# Design review: a nanobody against the toxin RelE

The surface this nanobody covers comprises a strand near the target's N terminus, the loop that follows it, and the faces of neighbouring helices. The target is the addiction module toxin RelE from an unclassified Bacteroides, possibly only one domain of it. Every structure and outcome here is computed, and no affinity has been measured.

Target sequence: MIRRIIFHKHHFLEFYQNLDSEVQEKIEYVFYIIRNSEIIPSKFFKSLEGAEGLYEIRIQFSNNIFRIFCFFDEDHIVILLHGLQKKSQKLLKKEIIKAAYLRQEYYREKGIKKS

Starting nanobody: QVQLQESGGGLVQAGGSLTLSCAVSGLTSNKYFIGWFRQAPGKEREFVAAIFLGLSVTYYTDSVKGRFTISRDNAKNTVFLQMNSLKPEDTAVYYCAATNPSKTTRQDRPEDYDYWGQGTQVTVSS

Co-folded model of the target and the binder:
């Protein structure tokens, strides 16, 4: 294992728990690759255009692509939120704005905690 | 019914290492947090580390980051706590616990865990 994955709050976990088991297994596989691969294949992991430091984990299932918004904090990948790729550009921008807000919330909370 | 059994506790010198095991049975899915908590005499139980089984997402309290590692062995339904660079302040009874989280569940709160083991003593001498 060369990367750790953590959740920021329960946004993604609530989404994940309501998915069909086949989709859950696909997400588990992609997370395994991200934790263990020296280079993450770009089909699973891409930087977000226009959103510095934000990334998406991409999960293909059926005719949908699930996107999981995240960022790096040292050796951790912090999972923020999910979204679907087949949304309009307006909805995609809204999801990215929400993900950026959640990242700021993460850093605000981290700055309060003692190390 | 979910049952947890800790093992691997003992006496160790400061700077040493110890691996705790939590044997877990009765889980209905992989949608559980398994957490390690510890309690020193006269203190409340405090959070040490947790793992969400389905995704192997891990959490640590600040005082153990970089020294402790939580992991799992899917083949044996066992969760491990590898403890390195042990200090006298790590001395406590260590408990593993499980919960199927809801919207309000926090992985670092003992009151949010439904199932508990009986504990294993870890003593770190100087």
């Amino acid at each position: 294992m060369i990367r750790r994955i953590i959740f920021h709050k329960h946004h993604f976990l609530e989404f994940y728990q309501n998915l069909d088991s086949e989709v859950q297994e696909k997400i588990e596989y992609v997370f395994y690759i991200i934790r263990n691969s020296e280079i993450i294949p770009s089909k699973f992991f891409k930087s977000l255009e226009g959103a510095e430091g934000l990334y998406e984990i991409r999960i293909q299932f059926s005719n949908n692509i699930f996107r999981i918004f995240c960022f790096f904090d040292e050796d951790h990948i912090v999972i923020l939120l999910h979204g679907l790729q087949k949304k309009s550009q307006k909805l995609l921008k809204k999801e990215i704005i929400k993900a950026a807000y959640l990242r700021q919330e993460y850093y605000r909370e981290k700055g309060i905690k003692k190390s | 019914q979910v049952q947890l059994q800790e093992s691997g506790g003992g006496l160790v010198q400061a700077g040493g290492s110890l691996t705790l095991s939590c044997a877990v049975s009765g889980l209905t899915s992989n949608k559980y947090f398994i957490g390690w908590f510890r309690q020193a005499p006269g203190k409340e139980r405090e959070f040490v580390a947790a793992i969400f089984l389905g995704l192997s997402v891990t959490y640590y309290t600040d005082s153990v980051k970089g020294r402790f590692t939580i992991s799992r062995d899917n083949a044996k339904n066992t969760v491990f706590l590898q403890m390195n660079s042990l200090k006298p302040e790590d001395t406590a009874v260590y408990y593993c616990a499980a919960t199927n989280p809801s919207k309000t569940t926090r992985q670092d709160r003992p009151e949010d865990y439904d199932y508990w083991g009986q504990g294993t003593q870890v003593t770190v001498s100087s």

Numbering is sequential along each chain, with no antibody scheme applied. At the start, binder CDR2 supplies most of the interface: Thr58 pairs its backbone with target Ile5, and Leu55 lies among target Phe7, Phe12, Tyr16, Ile27, Glu28 and Phe31. Binder CDR1 adds contacts along the helices.

## 1. S56Q

The way I see it, S56Q is a non-event for predicted binding. Binder Ser56 in CDR2 only grazes target Arg35. Glutamine rests against it, but this neutral contact apparently adds little. The starting design remains the running best.

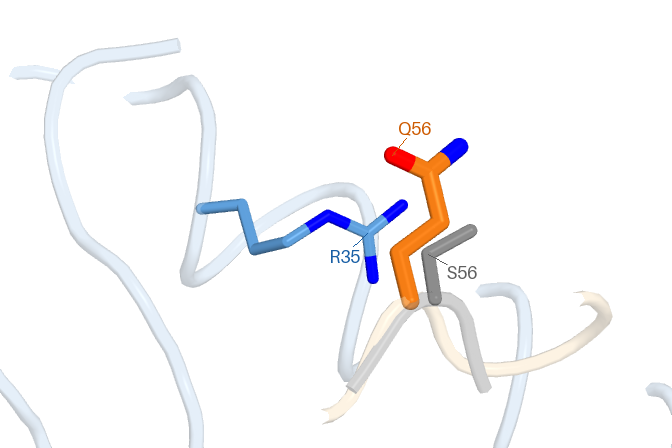
S56Q beside target Arg35, with the old side chain gray, the new one orange and target residues blue. Here and below, any dashes link polar atoms that lie close in one sampled model; the text follows the consensus of the predictions, so the two can differ.

## 2. G54S and V57A

Predicted outcome for G54S with V57A: a gain of affinity. In CDR2, Gly54 hardly reaches target Tyr16 and Glu28, whereas serine packs against Glu28. Ala57 keeps valine's contacts with target Ile5 and Phe7 but releases Ile6. Binder Thr58 gains a hydrogen bond to the Ile5 backbone, and binder Lys65 a salt bridge with target Glu109. A smaller residue 57 may let the strands settle together, though neither replacement can be credited alone. Both carry forward.

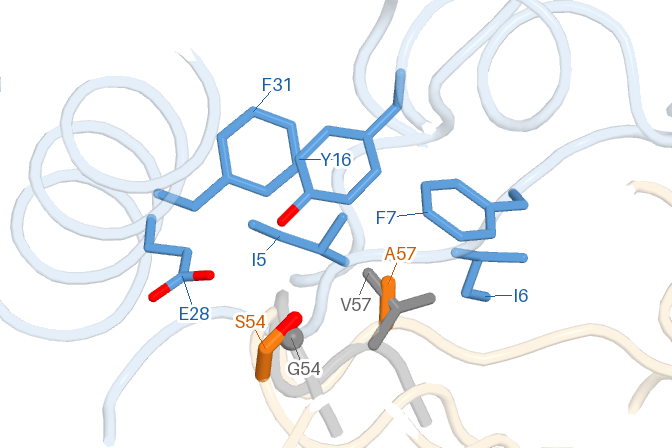
G54S and V57A with target Ile5, Ile6, Phe7, Tyr16, Glu28 and Phe31.

## 3. S56D

Versus the running best, the S56D mutant is predicted to be the stronger binder. Ser56 by now lies against target Arg35, and aspartate keeps that contact while adding a salt bridge. Since neutral glutamine made no difference, the negative charge is probably what counts. Asp56 is kept.

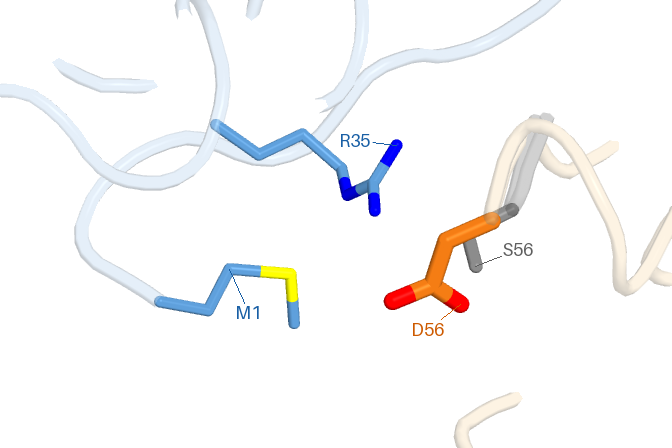
S56D with target Met1 and Arg35.

## 4. K31D

As I read it, K31D is a large loss for predicted binding. In the running best, Lys31 of CDR1 forms a salt bridge with target Glu28. The mutant cannot be placed on the target reliably, so its contacts are unknown, but an acid facing Glu28 would likely turn attraction into repulsion. Lys31 stays.

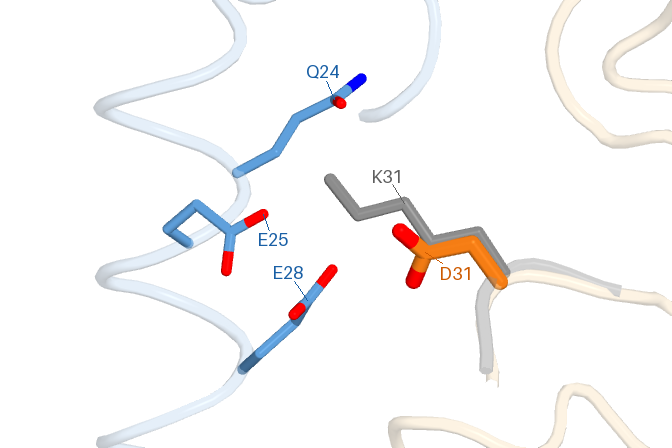
K31D laid onto the earlier design's pose, with target Gln24, Glu25 and Glu28.

## 5. D56N and R106P

For D56N with R106P, the predicted outcome is a loss of affinity. Asn56 still touches target Arg35, but without the salt bridge. In CDR3, proline contacts target His10 as Arg106 did. The missing charge pair fits the earlier results at position 56, although proline's backbone constraint could also contribute. Neither is kept.

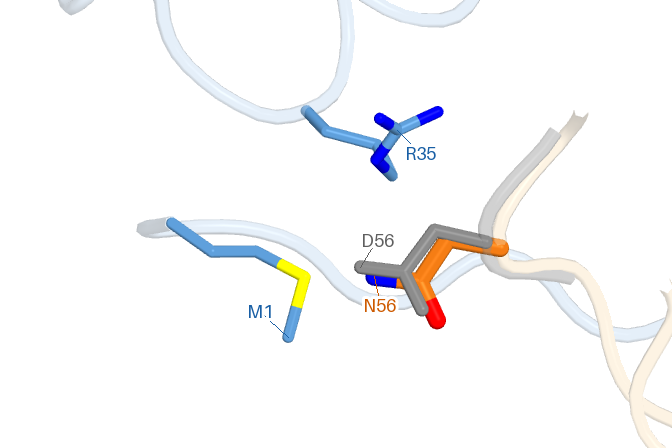
D56N with target Met1 and Arg35.

## 6. K31Y and A57M

Against the running best, the mutant with K31Y and A57M is predicted to bind far more weakly. No dependable model of the complex emerges. Tyrosine cannot reproduce Lys31's salt bridge with target Glu28, and methionine may crowd the spot where Ala57 meets target Ile5 and Phe7. Either could be responsible, and both are dropped.

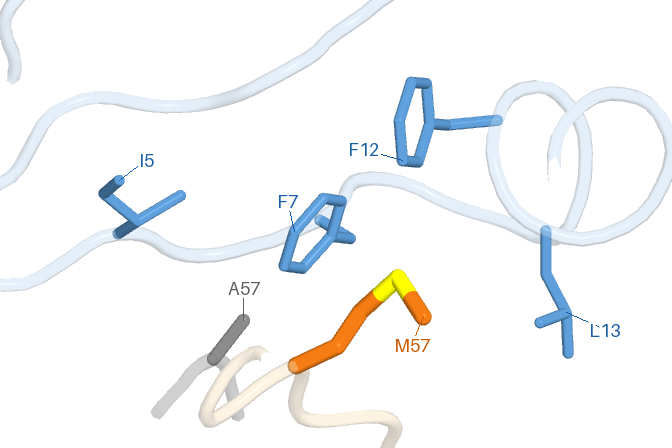
A57M with target Ile5, Phe7, Phe12 and Leu13.

## 7. K31R and P101S

In my view, K31R with P101S is a gain for predicted binding. Arg31 preserves the salt bridge with target Glu28, packs against Gln24, and hydrogen-bonds to Gln24 and to the side chain and backbone of Ser21. Position 101 in CDR3 has no stable target contact as either residue, though binder Thr105 now reaches target Gln17.

Arginine's additional hydrogen-bond donors offer a plausible explanation, but serine may also help by relaxing the loop. Both join the running best.

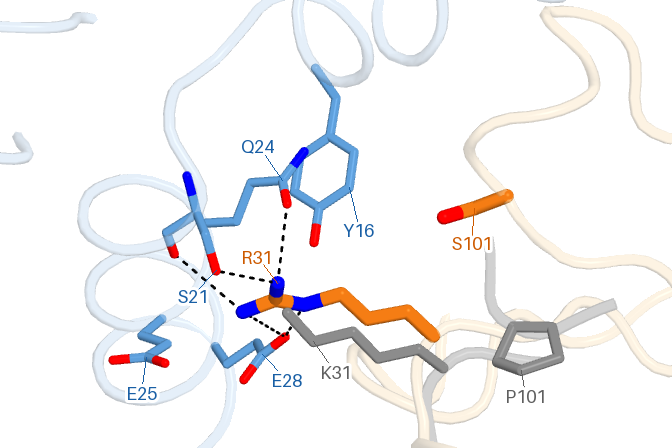
K31R and P101S with target Tyr16, Ser21, Gln24, Glu25 and Glu28.

## 8. F52H

Predicted outcome for F52H: essentially no change in affinity. Phe52 in CDR2 lies against target Phe7 and Tyr16, while the smaller, more polar histidine keeps only Phe7. Binder Leu55 loses target Phe12 and Ile27, and binder Gln107 loses Leu13. New contacts may compensate, as the backbone of binder Thr104 hydrogen-bonds to target Gln17 and Thr105 meets Glu14. Phe52 stays.

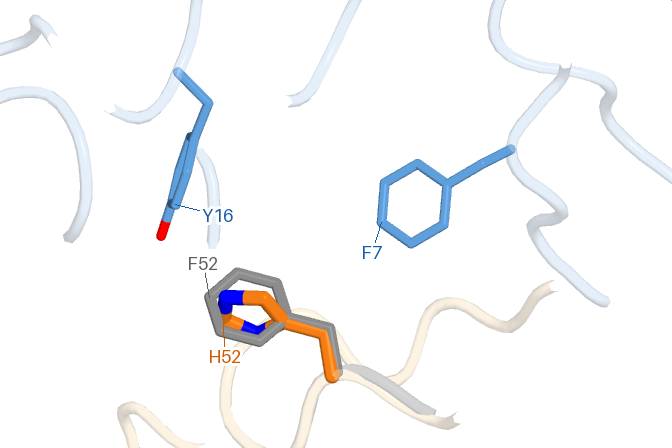
F52H with target Phe7 and Tyr16.

## 9. F33I and R106Y

Compared with the running best, the mutant with F33I and R106Y is predicted to be the weaker binder. Phe33 in CDR1 covers target Phe7 and Leu13, while isoleucine makes no lasting contact. Tyr106 touches target His10, as arginine did. Binder Phe52 picks up Leu13, but Gln107 loses it and Arg31 lets go of target Ser21. Poorer hydrophobic coverage is a plausible cause, though the replacements are not separated here. Neither is kept.

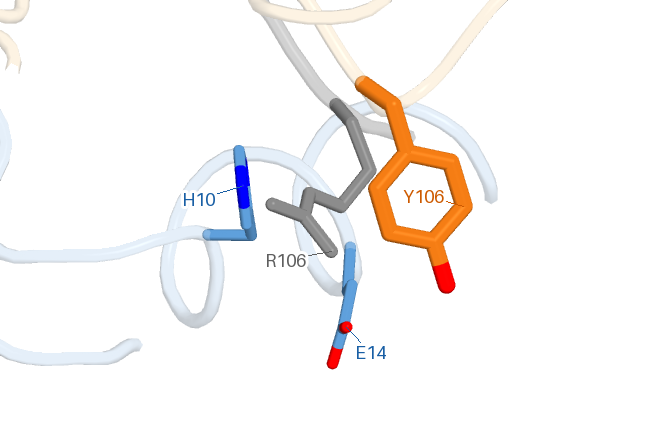
R106Y with target His10 and Glu14.

## 10. A57P

I read A57P as a large loss for predicted binding. Proline keeps alanine's contact with target Phe7 but gives up Ile5, and neighbouring binder Thr58 loses its backbone pairing with Ile5. Proline's ring probably distorts this stretch of strand. Smaller gains, including a hydrogen bond from binder Ser54 to target Tyr16, apparently cannot compensate. Ala57 stays.

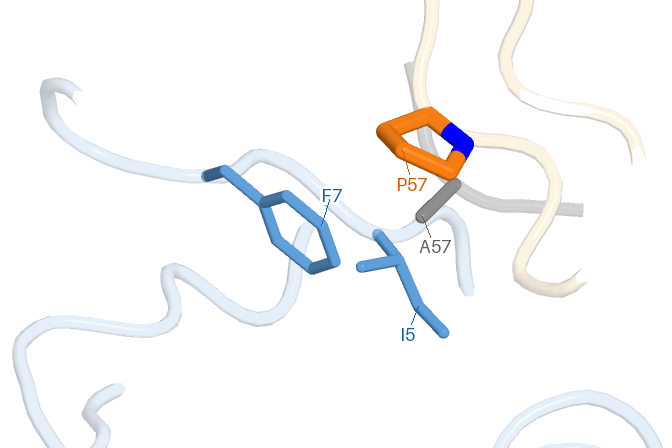
A57P with target Ile5 and Phe7.

## 11. Q107L

For Q107L, the prediction is a gain of affinity. Gln107 in CDR3 touches only target Leu13. Leucine packs against Phe7, His10 and Leu13, and its backbone hydrogen-bonds to His10. A nonpolar side chain seems to suit this largely hydrophobic patch. Binder Phe52 and Thr105 also reach Leu13, and Thr105 adds Glu14.

Binder Arg31 loses its hydrogen bonds to target Ser21, which suggests they are dispensable. Leu107 carries forward.

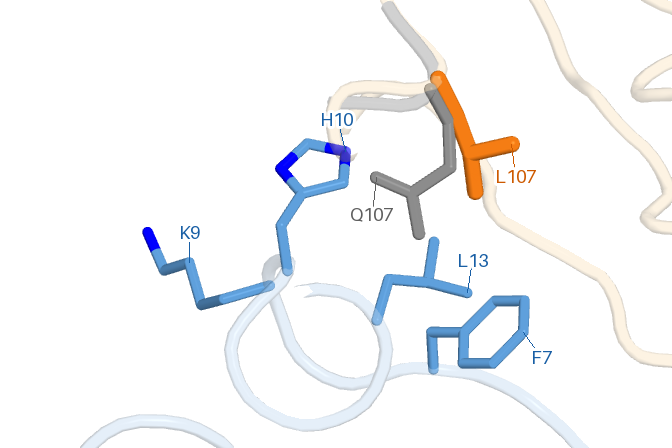
Q107L with target Phe7, Lys9, His10 and Leu13.

## 12. S102G

Versus the running best, the S102G mutant is predicted to bind about equally well. The backbone of Ser102 in CDR3 hydrogen-bonds to target Gln17, which glycine only brushes. That bond therefore seems to contribute little. Ser102 stays.

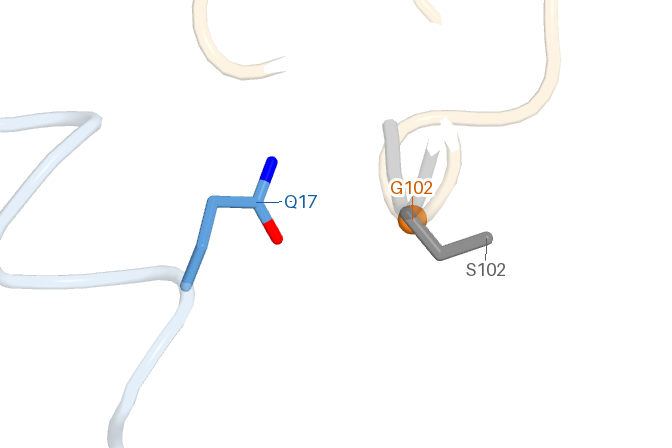
S102G with target Gln17.

## 13. A57F

The way I see it, A57F is a large loss for predicted binding. Where alanine meets target Ile5 and Phe7, phenylalanine leaves Ile5 and spreads across Phe7, Lys9, His10 and Leu13. The whole binder shifts: Phe52 loses target Phe7, and Leu55 loses Ile27 and Glu28, although it gains Phe7 and Ser54 gains hydrogen bonds. The ring is probably too bulky for the original fit, so its extra contacts come at its neighbours' expense. Ala57 is retained.

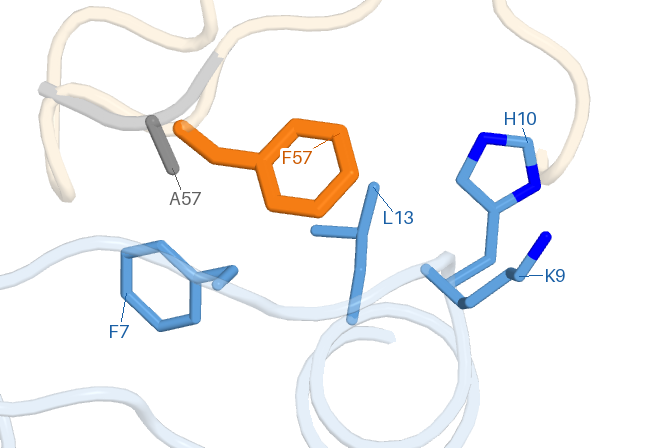
A57F with target Phe7, Lys9, His10 and Leu13, the old binder laid onto the new pose.

## 14. R106Y

Predicted outcome for R106Y alone: a loss of affinity. In the running best, Arg106 both packs against and hydrogen-bonds to target His10. Tyrosine keeps only the packing, and a new hydrogen bond between binder Ser54 and target Glu28 does not make up the difference. Losing arginine's bond or charge is the likely cost, and this replacement may also have hurt when paired with F33I. Arg106 stays.

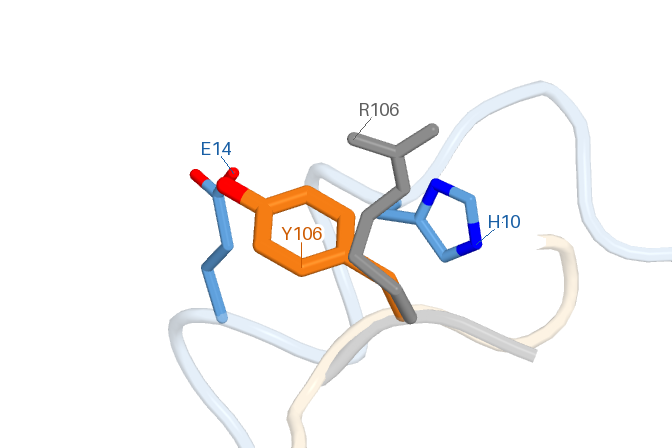
R106Y with target His10 and Glu14.

## 15. L107Y and D108S

Against the running best, the mutant with L107Y and D108S is predicted to be much the weaker binder. Tyr107 keeps target His10 and Leu13 and reaches Lys9, hydrogen-bonding to its backbone, but loses leucine's Phe7 contact and backbone bond to His10. Binder Tyr59 also loses His10. Asp108 scarcely meets His10, and serine has no consistent contact. Tyrosine may be too large here, but Asp108 could also be supporting CDR3. Both replacements are dropped.

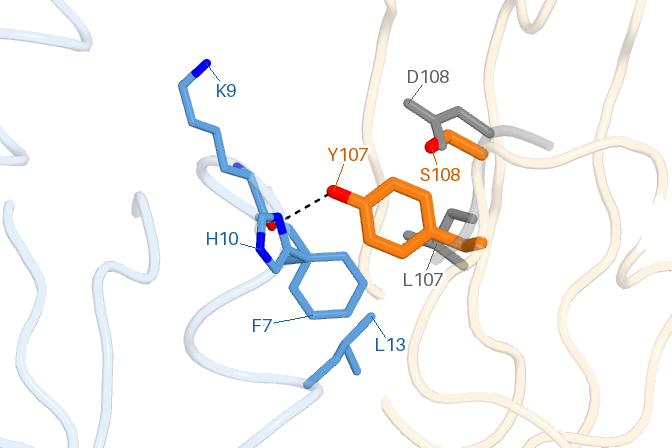
L107Y and D108S with target Phe7, Lys9, His10 and Leu13.

## What this target wants from a binder

The best design overall is the mutant from step 11, carrying K31R, G54S, S56D, V57A, P101S and Q107L. It is predicted to bind far better than the start, with a confidently modelled interface.

Final nanobody: QVQLQESGGGLVQAGGSLTLSCAVSGLTSNRYFIGWFRQAPGKEREFVAAIFLSLDATYYTDSVKGRFTISRDNAKNTVFLQMNSLKPEDTAVYYCAATNSSKTTRLDRPEDYDYWGQGTQVTVSS

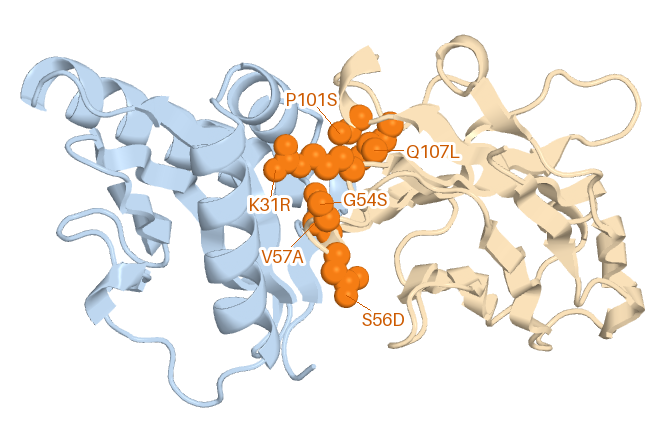
The final complex, with the target pale blue, the binder pale orange and side chains that differ from the start as orange spheres.

The predictions favor backbone pairing between binder Thr58 and target Ile5 and Phe7, with a small residue such as alanine at binder position 57. They also favor hydrophobic cover over target Phe7 and Leu13, best supplied at position 107 by leucine among the residues tried. Binder Phe33 and Phe52 share that cover, though 52 tolerates histidine. Binder Leu55, never replaced, sits among target Phe12, Tyr16, Ile27 and Phe31.

Around this core, the predictions favor complementary polar groups on the binder: a positive residue at 31 for target Glu28, aspartate at 56 for Arg35, and arginine at 106 for His10. Binder Ser102 appears to matter little, and the separate contributions of Ser54 and Ser101 are unresolved. Binder Asp62 lies near the like-charged target Glu109, a possible weakness that remains untested.

The computed outcomes argue against an acid at binder position 31, proline or a bulky ring at 57, and tyrosine at 106. Tyrosine at 31 or 107, isoleucine at 33, asparagine at 56 and methionine at 57 also merit caution, although each was tried only alongside another replacement.